Side-chain replacements in a nanobody against a Schistosoma PCI domain-containing protein

The target is a PCI domain-containing protein from Schistosoma, with the sequence: MKLSLEHVKEKWRSNTDYHWVCEQFKSIRQDLTVQGIEDDFAVSVYEAHADVALEAGDFEEFHQCQSQLLRLHKEGLGVSRLLEFTAYRLLYYIFTLDILGKLIALRKLLYYPTGA

The starting nanobody, numbered sequentially along its chain, is: EVQLVESGGGLVQPGGSLRLSCAASGRTSSVFGMGWFRQAPGQEREFVALINLPVDITDYSDSAKGRFTISRDNAKNTVYLQMNSLKPEDTGVYFCAAFRLSRGLEEYWGQGTQVTVSS

The predicted pose of the binder on its target:
Amino acid sequence: MKLSLEHVKEKWRSNTDYHWVCEQFKSIRQDLTVQGIEDDFAVSVYEAHADVALEAGDFEEFHQCQSQLLRLHKEGLGVSRLLEFTAYRLLYYIFTLDILGKLIALRKLLYYPTGA
Amino acid sequence: EVQLVESGGGLVQPGGSLRLSCAASGRTSSVFGMGWFRQAPGQEREFVALINLPVDITDYSDSAKGRFTISRDNAKNTVYLQMNSLKPEDTGVYFCAAFRLSRGLEEYWGQGTQVTVSS
Repeated sequence: MKLSLEHVKEKWRSNTDYHWVCEQFKSIRQDLTVQGIEDDFAVSVYEAHADVALEAGDFEEFHQCQSQLLRLHKEGLGVSRLLEFTAYRLLYYIFTLDILGKLIALRKLLYYPTGA
Repeated sequence: EVQLVESGGGLVQPGGSLRLSCAASGRTSSVFGMGWFRQAPGQEREFVALINLPVDITDYSDSAKGRFTISRDNAKNTVYLQMNSLKPEDTGVYFCAAFRLSRGLEEYWGQGTQVTVSS
């Protein structure tokens, strides 16, 4: 797993397709879950995936990584980047509140036929 | 994809109460908002209540404030709308909505549940 993590990080730095990189990170994370690994290495995997997802604008994957990081942080792991990821978490909360406020305002001002 | 299943609609007398439920399933991990909208015959669909799931902040339309309460199950992707002191003007189809963030904003809607307030 450590060699796989470094391989995927290297591929991202070499401009490999985001979809491929994201799938490799998901595979490593699945292995963590299957093996019950919840240590500083697990933190580093989620941090690396979160970094890549943020660079690529994949908010869904970033949020999934953040959820796992929050759990690990509550267990006292991942201290070195704790403040950084706490800030990302706060910005995510602010962003989601802002989106919902704008959606409500737009629907009050404009008639929408609702759709997918 | 997110699927929404509404329940709890029905016929009720003025002054009565109903509790609507909306269960979300599928790719729900990035659903950050859920809420209720309603549509009376011949009217535009209107906002009723909304909850921001990450921080549990709620918002209500003027017509819902003080009478309706949106809540959720902390462990589940289920939201509730407790409707008290119902009036004939509350009659309509109540739609559950879910807002998901992937690479962009996605909206999902339920089929709607009928609420009828009449004597």

All structures and outcomes here are computed predictions, not measurements, and real binding may differ.

1. The first trial, F32R/E107N, lowers predicted affinity relative to the starting design. The binder trades an aromatic ring in CDR1 for a positive charge and loses a negative charge in CDR3. Neither design is placed reliably on the target, so contacts cannot explain the difference.

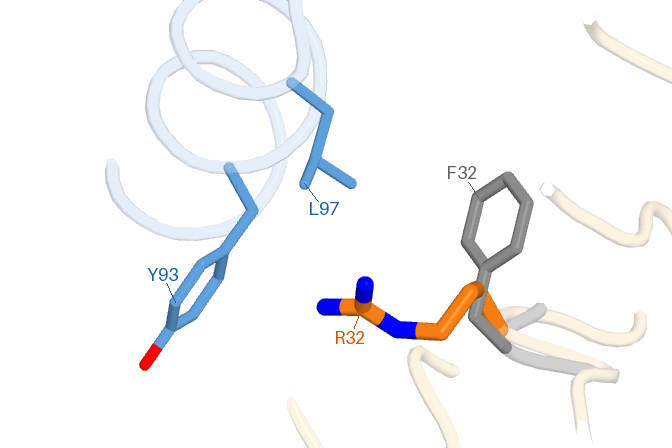
F32R near target Tyr93 and Leu97, with the old binder laid onto the new pose, the old side chain gray, the new one orange and target residues blue. Dashes in these pictures mark polar contacts in a single prediction; the text follows the consensus of the predictions, so the two can differ.

2. With R27Y/F32L, predicted binding is reduced. Both replacements lie in CDR1, where one removes a charge and the other exchanges a ring for a branched hydrocarbon. The binding mode is still uncertain and offers no structural reason.

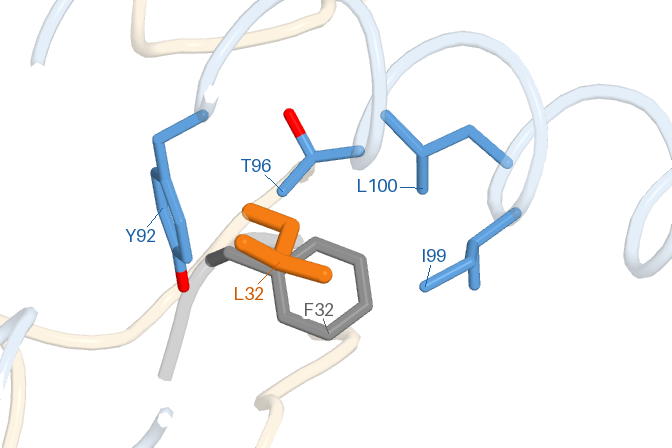
F32L beside target Tyr92, Thr96, Ile99 and Leu100.

3. F32Y/G33D/L105A gives lower predicted affinity. CDR1 becomes more polar and CDR3 loses hydrophobic bulk, but without a dependable pose neither change can be tied to a contact. The starting design remains the running best.

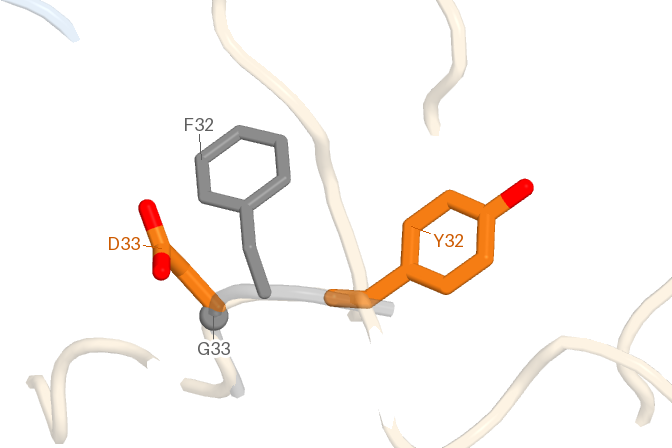
F32Y/G33D, with the old binder laid onto the new pose and no target residue near enough to draw.

4. P54D/R103F greatly improves predicted binding and becomes the running best. The nanobody now has a well-defined pose, in which its Asp54 in CDR2 rests against target Tyr93 and its Phe103 in CDR3 lies against target Tyr18, Gly57 and Asp58. A flat, neutral ring plausibly suits the surface made by a tyrosine and a glycine-containing loop, although this trial does not separate the two replacements.

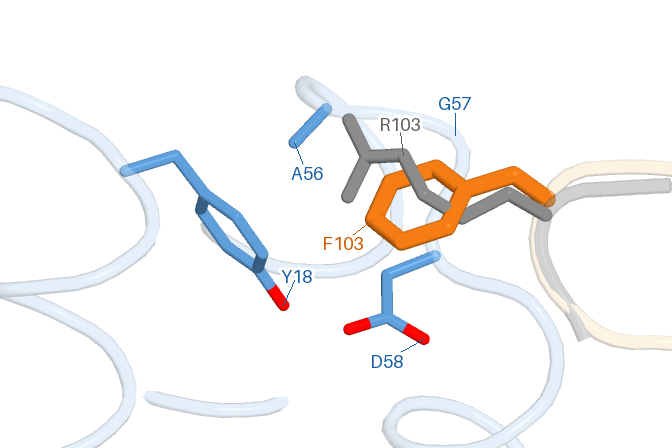
R103F with target Tyr18, Ala56, Gly57 and Asp58.

5. Predicted affinity is far lower for N52W/S102M. In the running best, binder Asn52 in CDR2 touches target Leu97 and Leu100, while binder Ser102 in CDR3 shares a backbone-to-backbone hydrogen bond with target Phe59. The variant can no longer be placed with confidence. Both new side chains are larger, so either might crowd a closely fitted part of the interface.

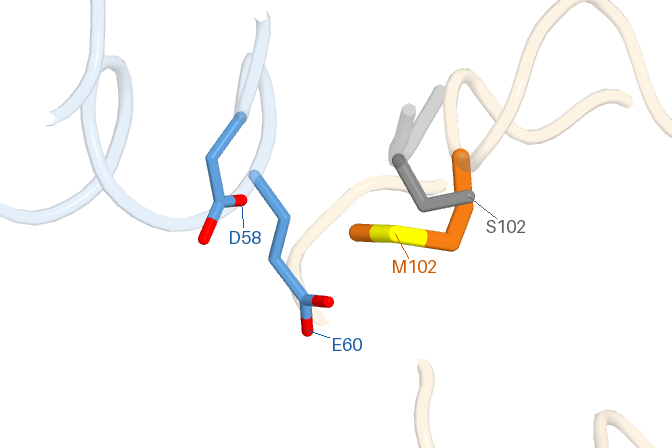
S102M near target Asp58 and Glu60, with the variant laid onto the earlier design's pose.

6. S29F/R100S reduces predicted binding. Binder Ser29 in CDR1 hydrogen-bonds to target Glu60 and Gln64, whereas phenylalanine merely leans on Gln64. In CDR3, serine cannot replace the salt bridge from binder Arg100 to target Glu60, and the neighbouring binder Leu101 loses contact with target Tyr92. Depriving one target carboxylate of two polar partners is a likely cost.

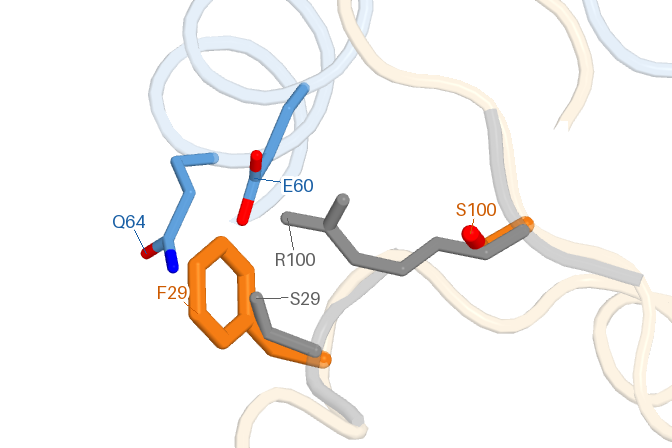
S29F/R100S with target Glu60 and Gln64.

7. For L50R/D59G, both in CDR2, predicted affinity is lower. Binder Arg50 still meets target Leu100 and Ile104, but it brings a charge to hydrophobic side chains that probably suit leucine better. Binder Gly59 gives up the aspartate's contact with target Ile104. Elsewhere, binder Asn52 gains a hydrogen bond to target Thr96, while binder Leu101 parts from target Tyr92.

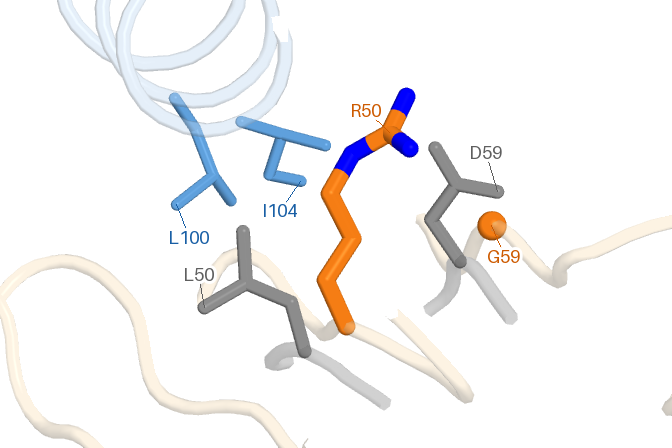
L50R/D59G beside target Leu100 and Ile104.

8. S102R/E107Y sharply reduces predicted binding. These CDR3 positions supply the backbone hydrogen bond to target Phe59 and a salt bridge from binder Glu107 to target Arg107. Tyrosine cannot form that charge pair, and arginine may be too long for binder position 102, but the variant's pose is too uncertain to confirm either explanation.

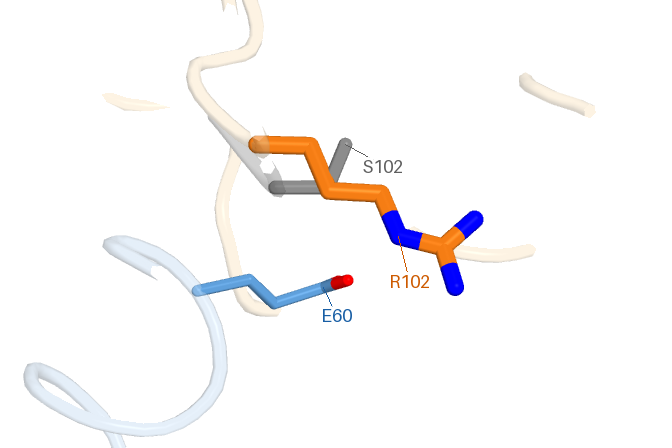
S102R near target Glu60.

9. With S30N/D54E, predicted affinity is higher, and both replacements enter the running best. Binder Asn30 in CDR1 keeps the serine's contact with target Glu60 and adds hydrogen bonds to target His63 and Tyr92. Binder Glu54, one methylene longer than aspartate, stays against target Tyr93 while reaching Tyr92 and hydrogen-bonding to His63. Binder Asn52 also gains a hydrogen bond to target Thr96. The added reach seems to outweigh two losses, the bond from binder Ser29 to target Gln64 and the contact of binder Trp109 with target Arg107.

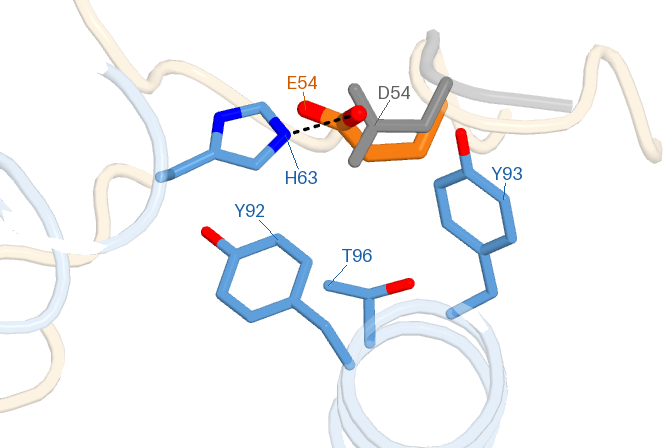
D54E among target His63, Tyr92, Tyr93 and Thr96.

10. F99Y/F103R leaves predicted affinity much lower. In CDR3, binder Tyr99 retains the phenylalanine's contacts with target Leu100 and Leu103. Binder Arg103, however, only grazes target Gly57 and leaves Tyr18 and Asp58. The backbone bond from binder Ser102 to target Phe59 disappears, and the hydrogen bonds of binder Ser29 and Asn30 change partners. This pattern points to the lost ring at position 103, without excluding a cost from the new hydroxyl at 99.

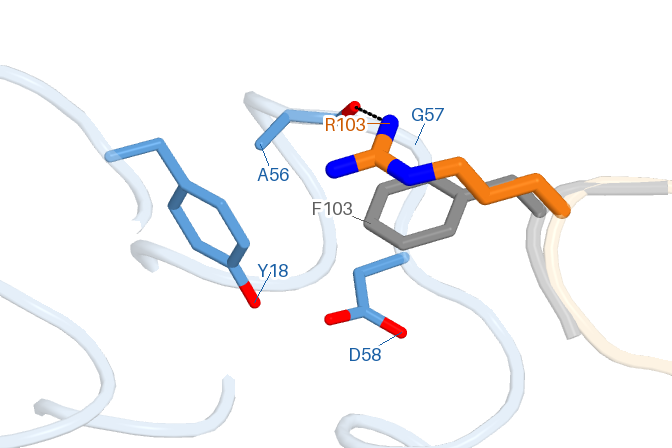
F103R with target Tyr18, Ala56, Gly57 and Asp58.

11. Predicted binding is improved by F32V/N52H/V55L, and all three are carried forward. The smaller binder Val32 keeps target Thr96 and Leu100 as neighbours but releases Ile99. Binder His52 preserves the asparagine's hydrogen bond to target Thr96 and its contacts with Leu97 and Leu100, and now packs against Thr96 as well. Binder Leu55, like valine, touches target Tyr93 and Leu97. Elsewhere, binder Glu54 gains a hydrogen bond to target Tyr93 and binder Glu107 meets target Leu103, while binder Asn30 loses target His63. Less bulk in CDR1 and more in CDR2 may fit this helical surface more closely.

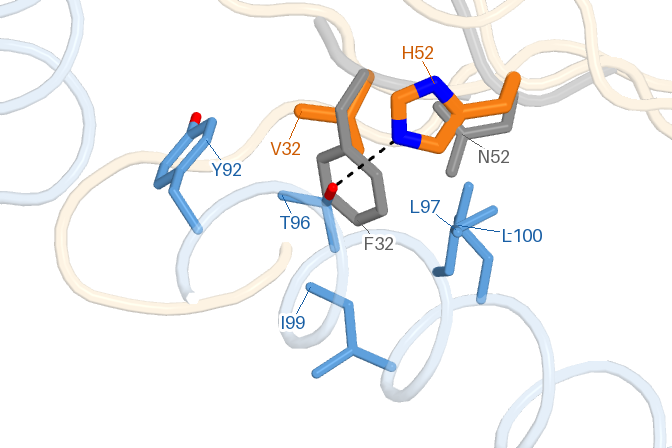
N52H/F32V with target Tyr92, Thr96, Leu97, Ile99 and Leu100.

12. S29K/L50A causes a large drop in predicted affinity. Despite its complementary charge, binder Lys29 only brushes target Glu60 and Gln64, and the serine's hydrogen bond to Glu60 is gone. Binder Ala50 reaches target Ile104 but no longer Leu100. Binder Val32 also loses target Leu100, and binder Glu107 loses target Leu103, so both polar bonding and hydrophobic packing appear to suffer.

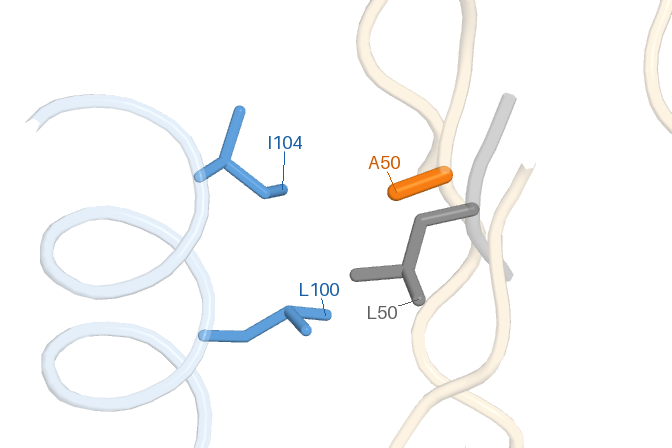
L50A beside target Leu100 and Ile104.

13. Under L50W/F103R, predicted binding is greatly reduced. Binder Trp50 keeps the contacts with target Leu100 and Ile104. Binder Arg103 hydrogen-bonds to the backbone of target Ala56 but forfeits the ring's packing, and binder Ser102 loses its bond to target Phe59, although binder Asn30 regains contact with target His63. The parallel with trial 10 suggests that binder Phe103 helps hold the adjacent backbone against the target.

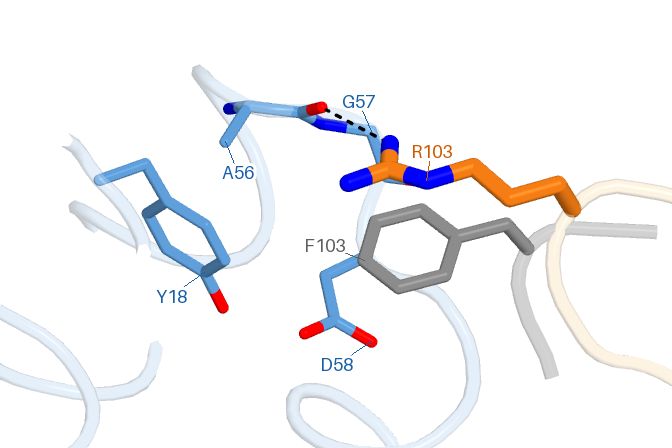
F103R near target Tyr18, Ala56, Gly57 and Asp58.

14. S29T/E54T has far lower predicted affinity. Binder Thr29 maintains the hydrogen bond to target Glu60. Binder Thr54 still touches target Tyr93 but makes neither of the glutamate's hydrogen bonds, to His63 and Tyr93, and binder Leu55 comes away from that tyrosine. The short, uncharged side chain at position 54 is therefore the likelier cause.

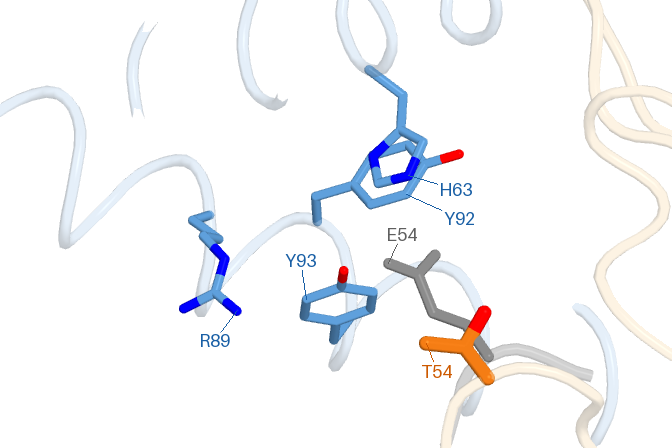
E54T with target His63, Arg89, Tyr92 and Tyr93.

15. E54L/L105M also reduces predicted binding by a wide margin. Binder Leu54 lies against target Tyr92, Tyr93 and Thr96, but its side chain cannot hydrogen-bond. In CDR3, binder Met105 keeps target Ile99 and adds target Leu100, which binder Leu50 loses, while binder His52 gains a bond to the backbone of target Leu97. The new contacts apparently cannot stand in for the glutamate's polar ones.

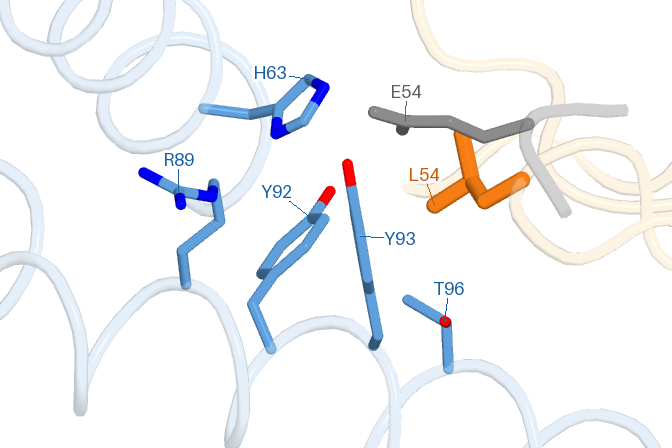
E54L with target His63, Arg89, Tyr92, Tyr93 and Thr96.

16. Predicted affinity falls steeply with H52N/E54L/F103R. The binder loses the imidazole beside target Thr96, the carboxylate bonded to target His63 and Tyr93, and the ring against target Tyr18, and no reliable pose remains. Since earlier designs dock with asparagine at position 52, the other two replacements are the stronger suspects.

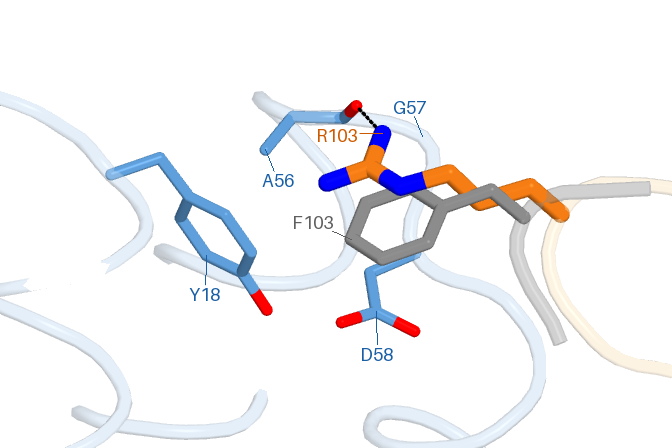
F103R beside target Tyr18, Ala56, Gly57 and Asp58.

17. S102N/L105V leaves predicted binding essentially unchanged, and the running best is retained. Binder Asn102 keeps the bond to target Phe59, which uses only backbone atoms, and binder Val105 still touches target Ile99. Binder Glu107 loses its contact with target Leu103, with no evident net cost.

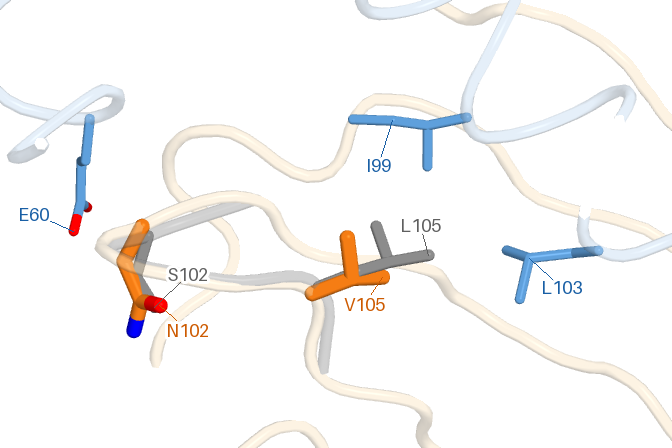
S102N/L105V with target Glu60, Ile99 and Leu103.

The best design overall comes from trial 11 and carries S30N/F32V/N52H/P54E/V55L/R103F. Its interface is modelled with confidence, and its predicted affinity is far higher than that of the start. Its sequence is: EVQLVESGGGLVQPGGSLRLSCAASGRTSNVVGMGWFRQAPGQEREFVALIHLELDITDYSDSAKGRFTISRDNAKNTVYLQMNSLKPEDTGVYFCAAFRLSFGLEEYWGQGTQVTVSS

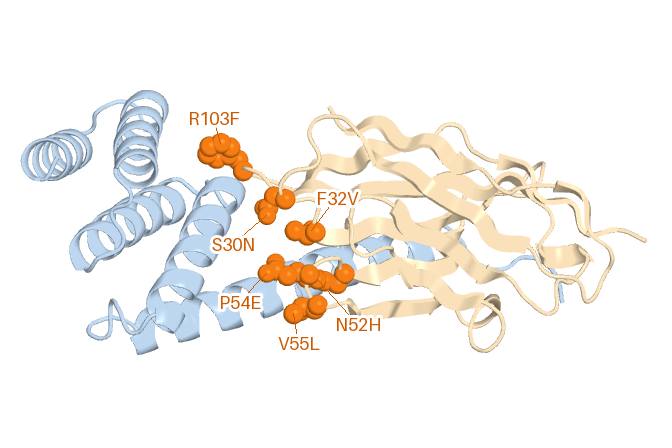
The whole final complex, with the target pale blue, the binder pale orange and side chains that differ from the start as orange spheres.

The predictions favor an aromatic ring at binder position 103, against target Tyr18, Gly57 and Asp58, and a glutamate at binder position 54, long enough to hydrogen-bond to target His63 and Tyr93. Around target Glu60 they favor polar partners: salt bridges from binder Arg27 and Arg100 and a hydrogen bond from the small binder Ser29. Binder Asn30 bonds to target Tyr92, and binder Glu107 pairs with target Arg107.

Along the largely hydrophobic target surface from Phe95 to Ile104, the favored binder side chains are nonpolar, namely Val32, Phe47, Leu50, Leu55, Ile57, Phe99, Leu101 and Leu105, with His52 adding a hydrogen bond to target Thr96. Binder position 102 appears to accept serine or asparagine, and position 105 leucine or valine.

The predictions disfavor binders with arginine at 103, threonine or leucine at 54, large side chains at 29 or 102, serine at 100, or a charged, very small or very bulky residue at 50. Because every trial combines replacements, these preferences are inferences from contacts and recurring patterns.